# Editing a minibinder against a Geobacter response regulator

## The starting design

The starting design is a 65-residue helical minibinder that rests its first and third helices against a response regulator from Geobacter sp.

Target sequence: MTESVLFVDDETLILDYLRILFAGEGVRILFANNGAQALEIAGRERISVLVADYRLPVMNGMDLVRLVRERSTDTVPIIMSGYSEFPALRDHVHRERIFRIIPKPWKGVEMVTAVREAIAESRELRGRKGAEGISEHPKACAG

Starting binder sequence: YSEKIREVKKKVAEKLRNGDDLKEVLKEGAEELKEIKKEAGKDGETRKEVKSMLKLFKKIELIFN

Predicted structure:
């Protein structure tokens, strides 16, 4: 399995629940408690899906999405947020191309469905990059 | 016994992913873990893992349900 999902939340219990929820799902699950740790992991691992809590220490989840995607344009972002945070997120969703916002508290089915769809989206993006590279423009055209 | 605990985790995960009731799923999983603990007897690693999982199930139930 080559698909990796990085969950970022400063609440350890949420990460422990996610570890249970995704048991047997056939994807590689990575965890970070803050944005700096998440960036370190994203720097050494290919991340297909980033699931970040909006409220993180030092930086918010939108800042993290931006920084991760500077390194990996095919990482699909999901934001977990409270309903009171939705107005602040609305403009950022479109601008940052957030795949999904999952309101807290969330049920397991909501999280798993969102992640599965995000994995499929990540595969689509990676396939498009490969197809573009395969067409009539070998190395000479790419420049 | 690690495999039995893993199977309980997988079953719990599948039920939660299917939208089953959190409290009922965790209660059923906890009962299965307690049976594994009884069967394991003096296996300290199994007992520790089951105890840790049972504590986690209680916390999740209180916060997420």
């Amino acid at each position: 399995m080559t698909e990796s999902v990085l969950f970022v939340d400063d609440e350890t219990l949420i990460l422990d629940y996610l570890r249970i929820l995704f048991a047997g799902e056939g994807v590689r699950i990575l965890f970070a408690n803050n944005g700096a740790q998440a960036l370190e992991i994203a720097g050494r691992e290919r991340i297909s899906v980033l699931v970040a809590d909006y409220r993180l220490p030092v930086m918010n989840g939108m800042d993290l999405v931006r920084l991760v995607r500077e390194r990996s344009t095919d990482t699909v972002p999901i934001i977990m947020s409270g309903y009171s945070e939705f107005p602040a997120l609305r403009d950022h969703v479109h601008r940052e191309r957030i795949f999904r916002i999952i309101p807290k508290p969330w049920k397991g089915v909501e999280m798993v469905t969102a992640v599965r769809e995000a994995i499929a989206e990540s595969r689509e993006l990676r396939g498009r990059k490969g197809a573009e590279g395969i067409s009539e423009h070998p190395k000479a055209c790419a420049g | 016994y690690s495999e039995k605990i893993r199977e309980v985790k997988k079953k719990v995960a599948e039920k939660l992913r299917n939208g089953d009731d959190l409290k009922e799923v965790l209660k059923e999983g906890a009962e299965e873990l307690k049976e594994i603990k009884k069967e394991a007897g003096k296996d300290g690693e199994t007992r520790k893992e089951v105890k840790s999982m049972l504590k986690l199930f209680k916390k999740i139930e209180l916060i997420f349900n």

Every structure and binding effect described here is computed, and nothing has been measured.

On binder helix 1, Ala13 lies against target Leu21 and Ala23. Binder Arg17 hydrogen-bonds to the backbone of those same residues, touches target Leu21, Glu25 and Val112, and forms a salt bridge with Glu25. It also sits near the like charge of target Arg116.

Helix 3 presents a mostly nonpolar face. Binder Leu56 meets target Asp16 and Ile20, and binder Phe57 also meets Ile20. Binder Lys59 and Ile63 cover target Leu13, while binder Ile60 and Phe64 lean on target Tyr17, with Phe64 also reaching target Ile14.

Each mutant is built from, and compared with, the best design so far, called the reference.

## R17E, L56H and F64Q

The mutant combining R17E, L56H and F64Q is predicted to bind more weakly than the starting design. It has no reliable pose, so only the old contacts can guide an explanation. Binder position 17 turns negative beside target Glu25, and more polar side chains replace those covering target Ile20, Ile14 and Tyr17. Any of these could be costly.

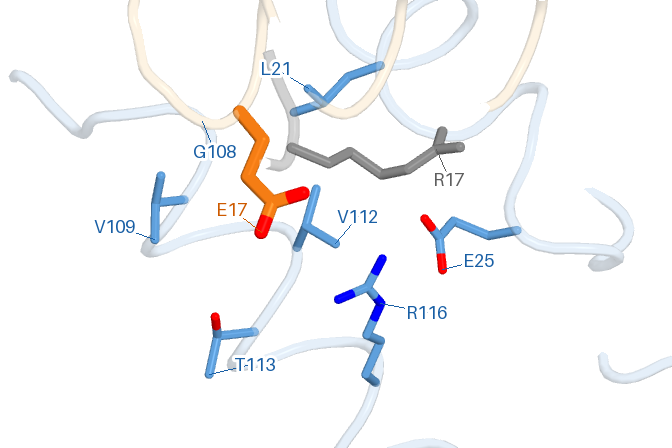
R17E is shown near target Leu21, Glu25, Val112 and Arg116, with the old side chain gray, the new one orange and target residues blue. In every panel, a dashed line is a polar contact in that particular model; the description keeps to bonds found in a majority of the models.

## A13I and R17I

With A13I and R17I, predicted binding is worse. The model cannot place this binder with confidence. A branched isoleucine may crowd the spot where alanine meets target Leu21 and Ala23, and isoleucine at binder position 17 cannot supply arginine's side-chain hydrogen bonds.

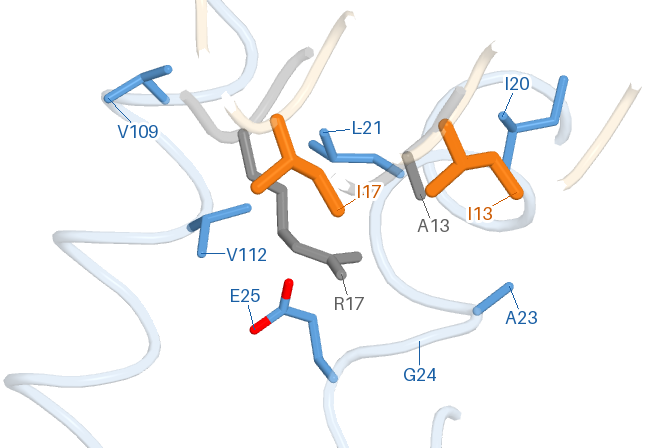
R17I and A13I appear with target Ile20, Leu21, Ala23, Glu25 and Val112.

## I60L

I60L alone is predicted to weaken binding. In the reference, binder Ile60 rests on target Tyr17, but the leucine's contacts are uncertain. These side chains are equal in size and branch at different carbons, which suggests that shape matters here as well as hydrophobicity.

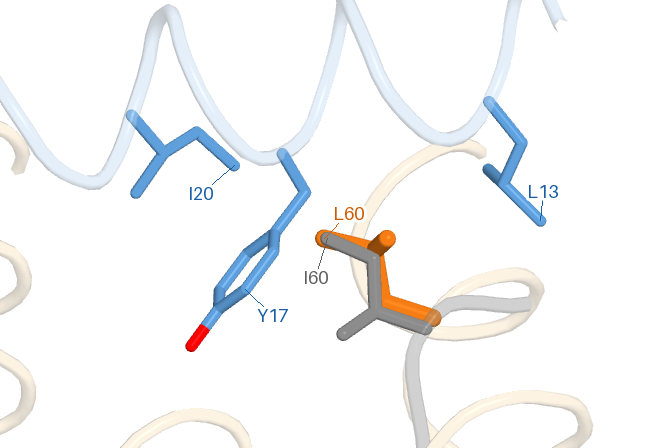
I60L is drawn beside target Leu13, Tyr17 and Ile20.

## A13R

The A13R mutant is predicted to bind worse. No dependable pose emerges. Alanine offers just a methyl group to target Leu21 and Ala23, and a long, charged arginine probably has too little room against that nonpolar surface.

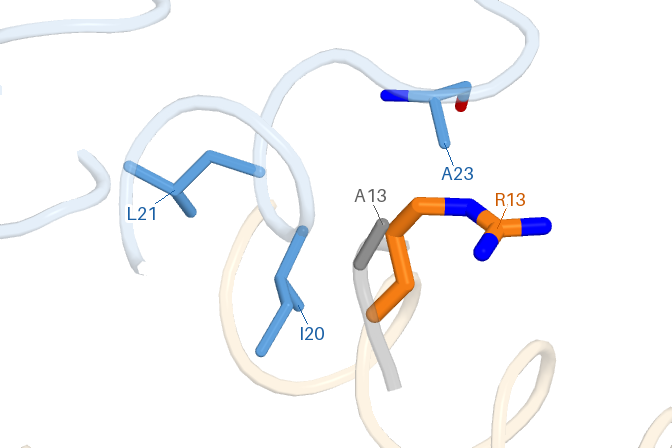
A13R is shown with target Ile20, Leu21 and Ala23.

## A13G, L16M and R17H

Together, A13G, L16M and R17H give weaker predicted binding. The complex is too uncertain to reveal new contacts. In the reference, binder Leu16 only grazes target Tyr17, Leu21, Gly108 and Val109, whereas binder Arg17 is closely engaged. Histidine is unlikely to match arginine's reach, but its effect cannot be separated from those of the glycine and methionine.

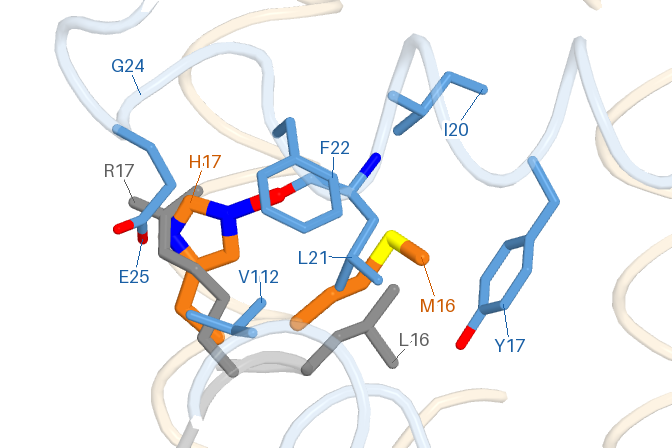
R17H and L16M appear near target Tyr17, Leu21, Glu25 and Val112.

## K9L and R17I

Pairing K9L with R17I leaves predicted binding about the same. Binder Leu9 brushes target Ala23, as lysine does, and also Ile20. Binder Ile17 keeps contact with target Val112 but gives up the salt bridge and backbone hydrogen bonds. Target Ala23 now meets binder Lys10 instead of Ala13.

Arginine is therefore replaceable in this setting, perhaps because relief from the repulsion of target Arg116, or the altered packing, offsets the loss. Neither edit is kept.

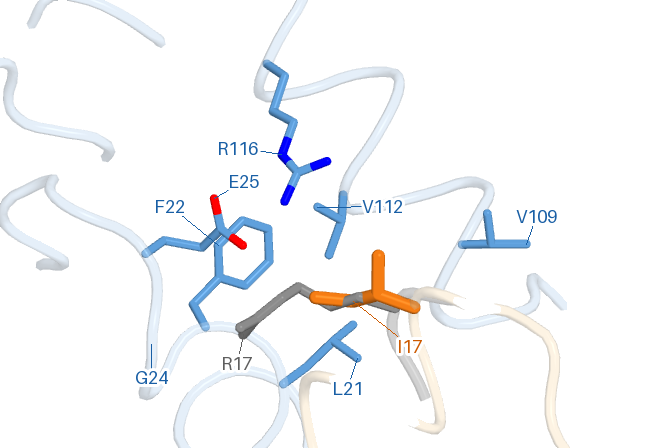
R17I is drawn among target Leu21, Glu25, Val112 and Arg116.

## K59M

K59M makes essentially no difference to predicted binding. Methionine lies on target Leu13 just as lysine does, suggesting that this contact needs no charge. Elsewhere, binder Leu16 gains contact with target Tyr17 and binder Phe64 with target Trp106, while binder Ala13 loses target Ala23. The starting design remains the reference.

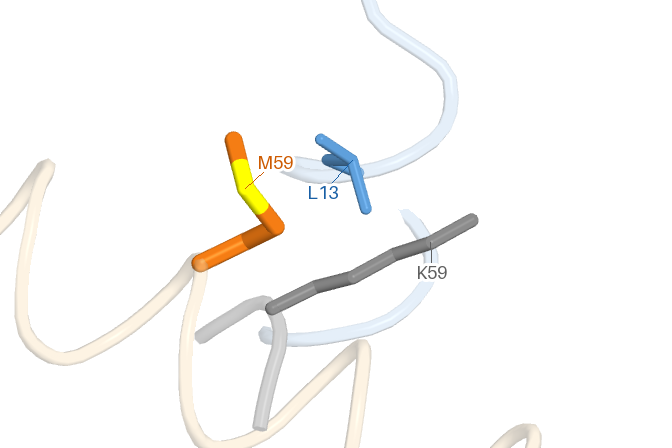
K59M is shown next to target Leu13.

## R17E

On its own, R17E is predicted to make the design bind more weakly. The new pose is unresolved, but glutamate cannot donate arginine's hydrogen bonds, and it would replace attraction to target Glu25 with repulsion. Any pull toward target Arg116 seems insufficient to compensate.

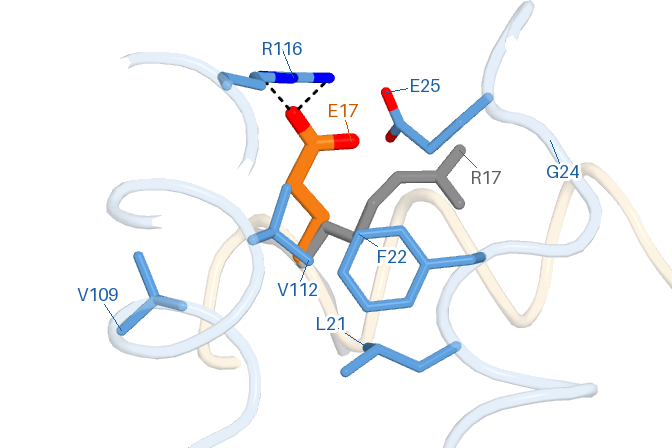
R17E appears with target Leu21, Glu25, Val112 and Arg116.

## K9E, A13V and L56Y

The mutant carrying K9E, A13V and L56Y is predicted to bind worse. Its placement is unreliable. Binder Lys9 only skims target Ala23 in the reference, while the other edits enlarge side chains already in contact. Valine may crowd target Leu21, or tyrosine may fit poorly against target Asp16 and Ile20.

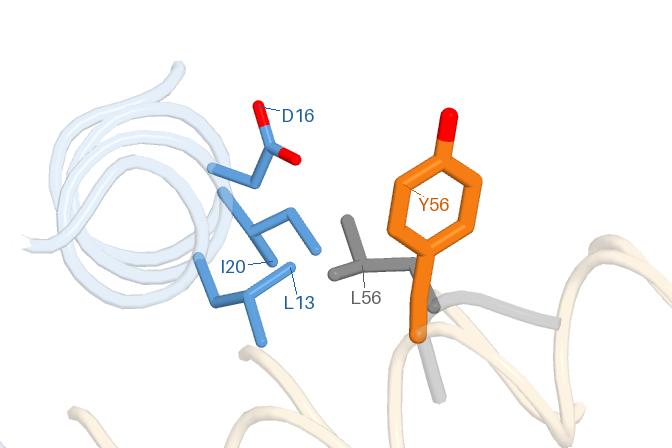
L56Y is drawn beside target Leu13, Asp16 and Ile20.

## R17L, M53F and I63V

Predicted binding weakens with R17L, M53F and I63V. Leucine removes the polar groups of binder Arg17, phenylalanine adds bulk where methionine just reaches target Ile20, and valine shortens the side chain on target Leu13. Without a trustworthy pose, the cause remains open.

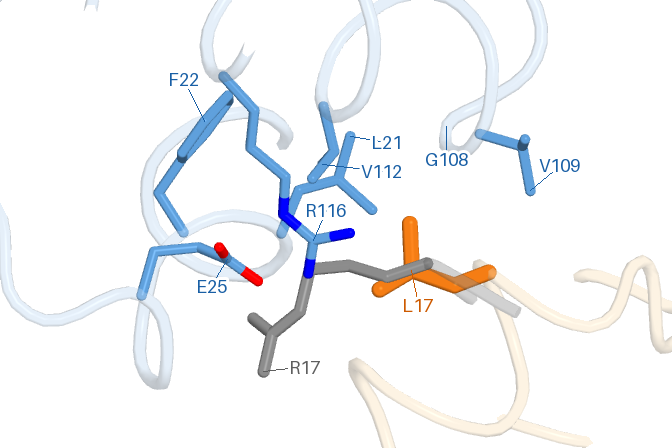
R17L is shown among target Leu21, Glu25, Val112 and Arg116.

## A13E

The A13E mutant is predicted to bind more weakly. It too lacks a clear binding mode. Since both glutamate and arginine do worse than alanine against target Leu21 and Ala23, the likely problem is size or burial of a charge, whatever its sign.

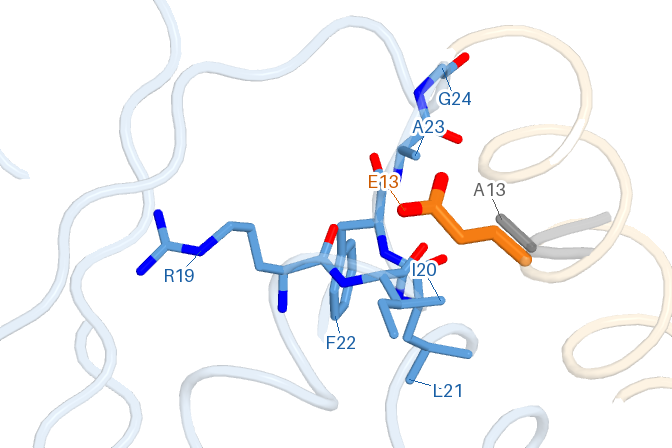
A13E, laid onto the reference pose, appears with target Ile20, Leu21, Ala23 and Gly24.

## A13V, R17K and K59V

Combining A13V, R17K and K59V worsens predicted binding. The new contacts cannot be assigned. Lysine preserves the charge at binder position 17 but lacks arginine's hydrogen-bonding geometry, and binder Val59 has less reach toward target Leu13. Added bulk at binder position 13 is again a suspect, though it is not isolated here.

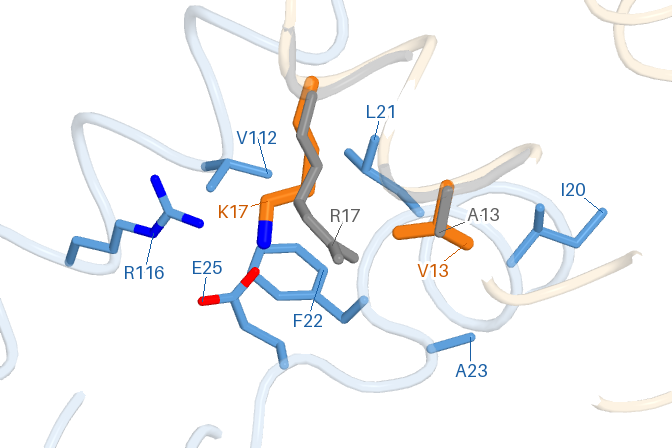
R17K and A13V, overlaid on the reference pose, are drawn with target Leu21, Ala23, Glu25 and Val112.

## K10E and A13G

The mutant with K10E and A13G is predicted to bind far more tightly. Where binder Lys10 hardly reaches target Ala23, Glu10 settles against both Ala23 and Gly24 in the target's loop. Binder Gly13 makes only glancing contact with target Ile20 and Leu21, yet its neighbors gain: binder Lys9 now lies against target Ile20 and Ala23, and binder Val12 against Ile20.

Removing the methyl group plausibly lets helix 1 sit closer. Neither edit is tested alone, however, and A13G also appears in the earlier, unfavorable combination with L16M and R17H. The credit belongs to the pair, and both edits enter the new reference.

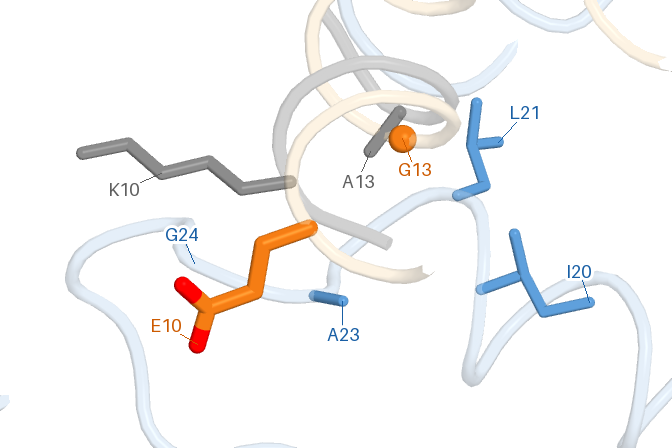
A13G and K10E are shown with target Ile20, Leu21, Ala23 and Gly24.

## K9I

Adding K9I gives a design predicted to bind better. Binder Ile9 keeps lysine's contact with target Ile20 but not with Ala23, and a contact between binder Phe64 and target Trp106 drops out. The contacts alone do not explain the gain, although a branched hydrocarbon may suit target Ile20 better than a flexible, charged chain. K9I joins the reference.

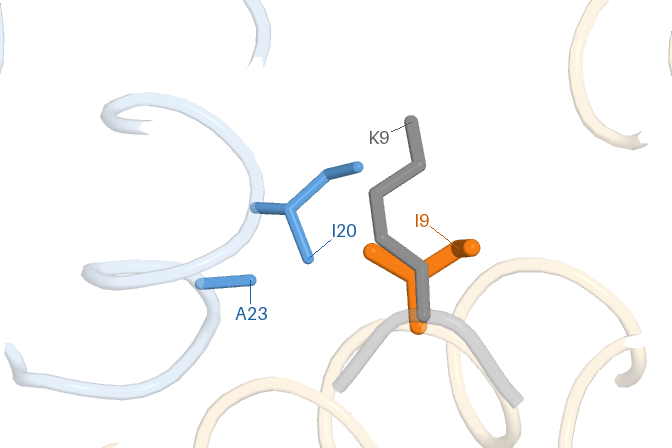
K9I appears beside target Ile20 and Ala23.

## E10D and V12S

With E10D and V12S, the design is predicted to bind far more weakly. Binder Asp10, a carbon shorter than glutamate, scarcely reaches target Ala23 and Gly24. Binder Ser12 likewise loses most of valine's contact with target Ile20. Both edits appear to loosen the fit of helix 1, in unknown shares, and neither is kept.

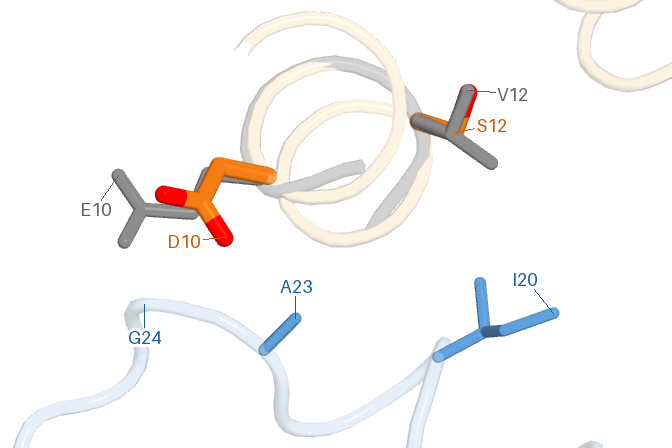
E10D and V12S are drawn with target Ile20, Ala23 and Gly24.

## E24D

Predicted binding is about unchanged by E24D. This position on binder helix 2 makes no lasting target contact with either side chain, and the edit preserves its charge, which probably explains the indifference. The reference keeps its Glu24.

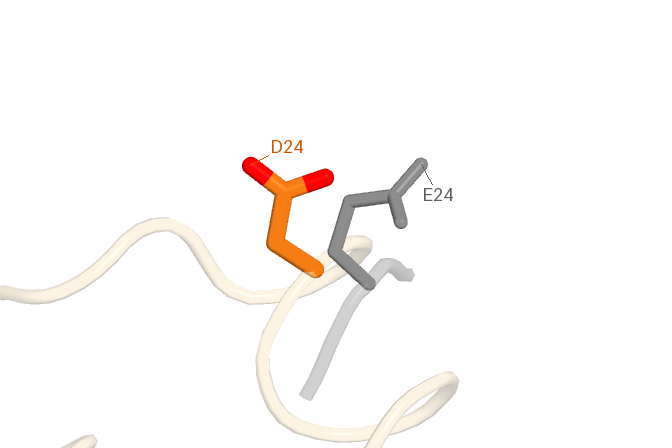
E24D is shown with no target residue close enough to draw.

## K51R, K59L and I63R

The mutant with K51R, K59L and I63R is predicted to bind more tightly. On helix 3, binder position 51 has no stable target contact before or after. Binder Leu59 takes over lysine's place on target Leu13. Binder Arg63 retains isoleucine's contact with Leu13 and adds a salt bridge to target Glu11.

Arginine can serve both roles because its hydrocarbon stem lies on a nonpolar surface while its charged tip reaches beyond. That is a plausible source of the gain, but no mutant isolates it. All three edits are carried forward.

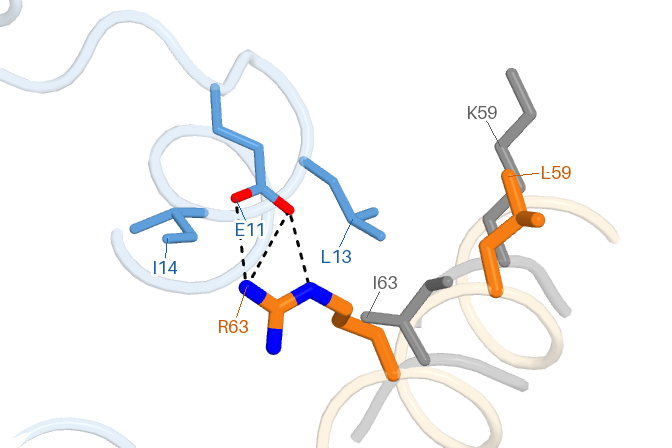
I63R and K59L appear with target Glu11, Leu13 and Ile14.

## The resulting design

The best design carries K9I, K10E, A13G, K51R, K59L and I63R. It is predicted to bind far better than the starting design, and its interface is modelled with confidence.

Final binder sequence: YSEKIREVIEKVGEKLRNGDDLKEVLKEGAEELKEIKKEAGKDGETRKEVRSMLKLFKLIELRFN

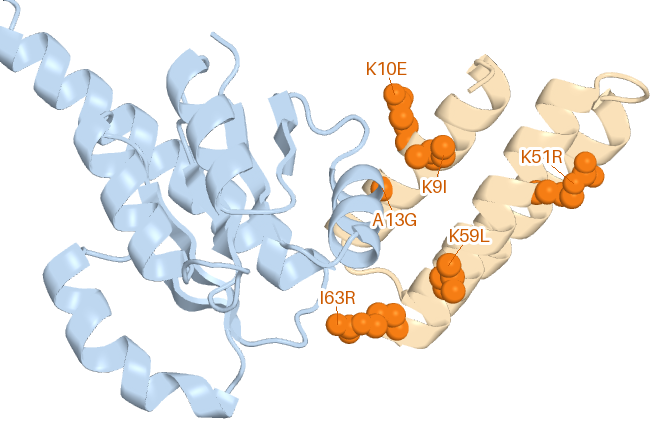
The whole final complex shows the target in pale blue, the binder in pale orange and the side chains that differ from the start as orange spheres.

## What this target wants from a binder

The predictions favor nonpolar cover for the target helix running from Leu13 to Leu21. Binder Ile9, Val12, Leu56 and Phe57 gather around target Ile20. Binder Leu22, Ile60 and Phe64 meet target Tyr17, and binder Leu59 covers target Leu13.

Near the target's Ala23 and Gly24, they favor a tiny residue paired with a longer one, binder Gly13 with Glu10. At the edges, they favor side chains that combine packing with charge pairing: binder Arg63 with target Glu11, and binder Arg17 with target Glu25, although Ile17 is tolerated alongside K9L.

The predictions argue against bulk or charge at binder position 13, glutamate at 17, leucine at 60, and shortening positions 10 and 12 together.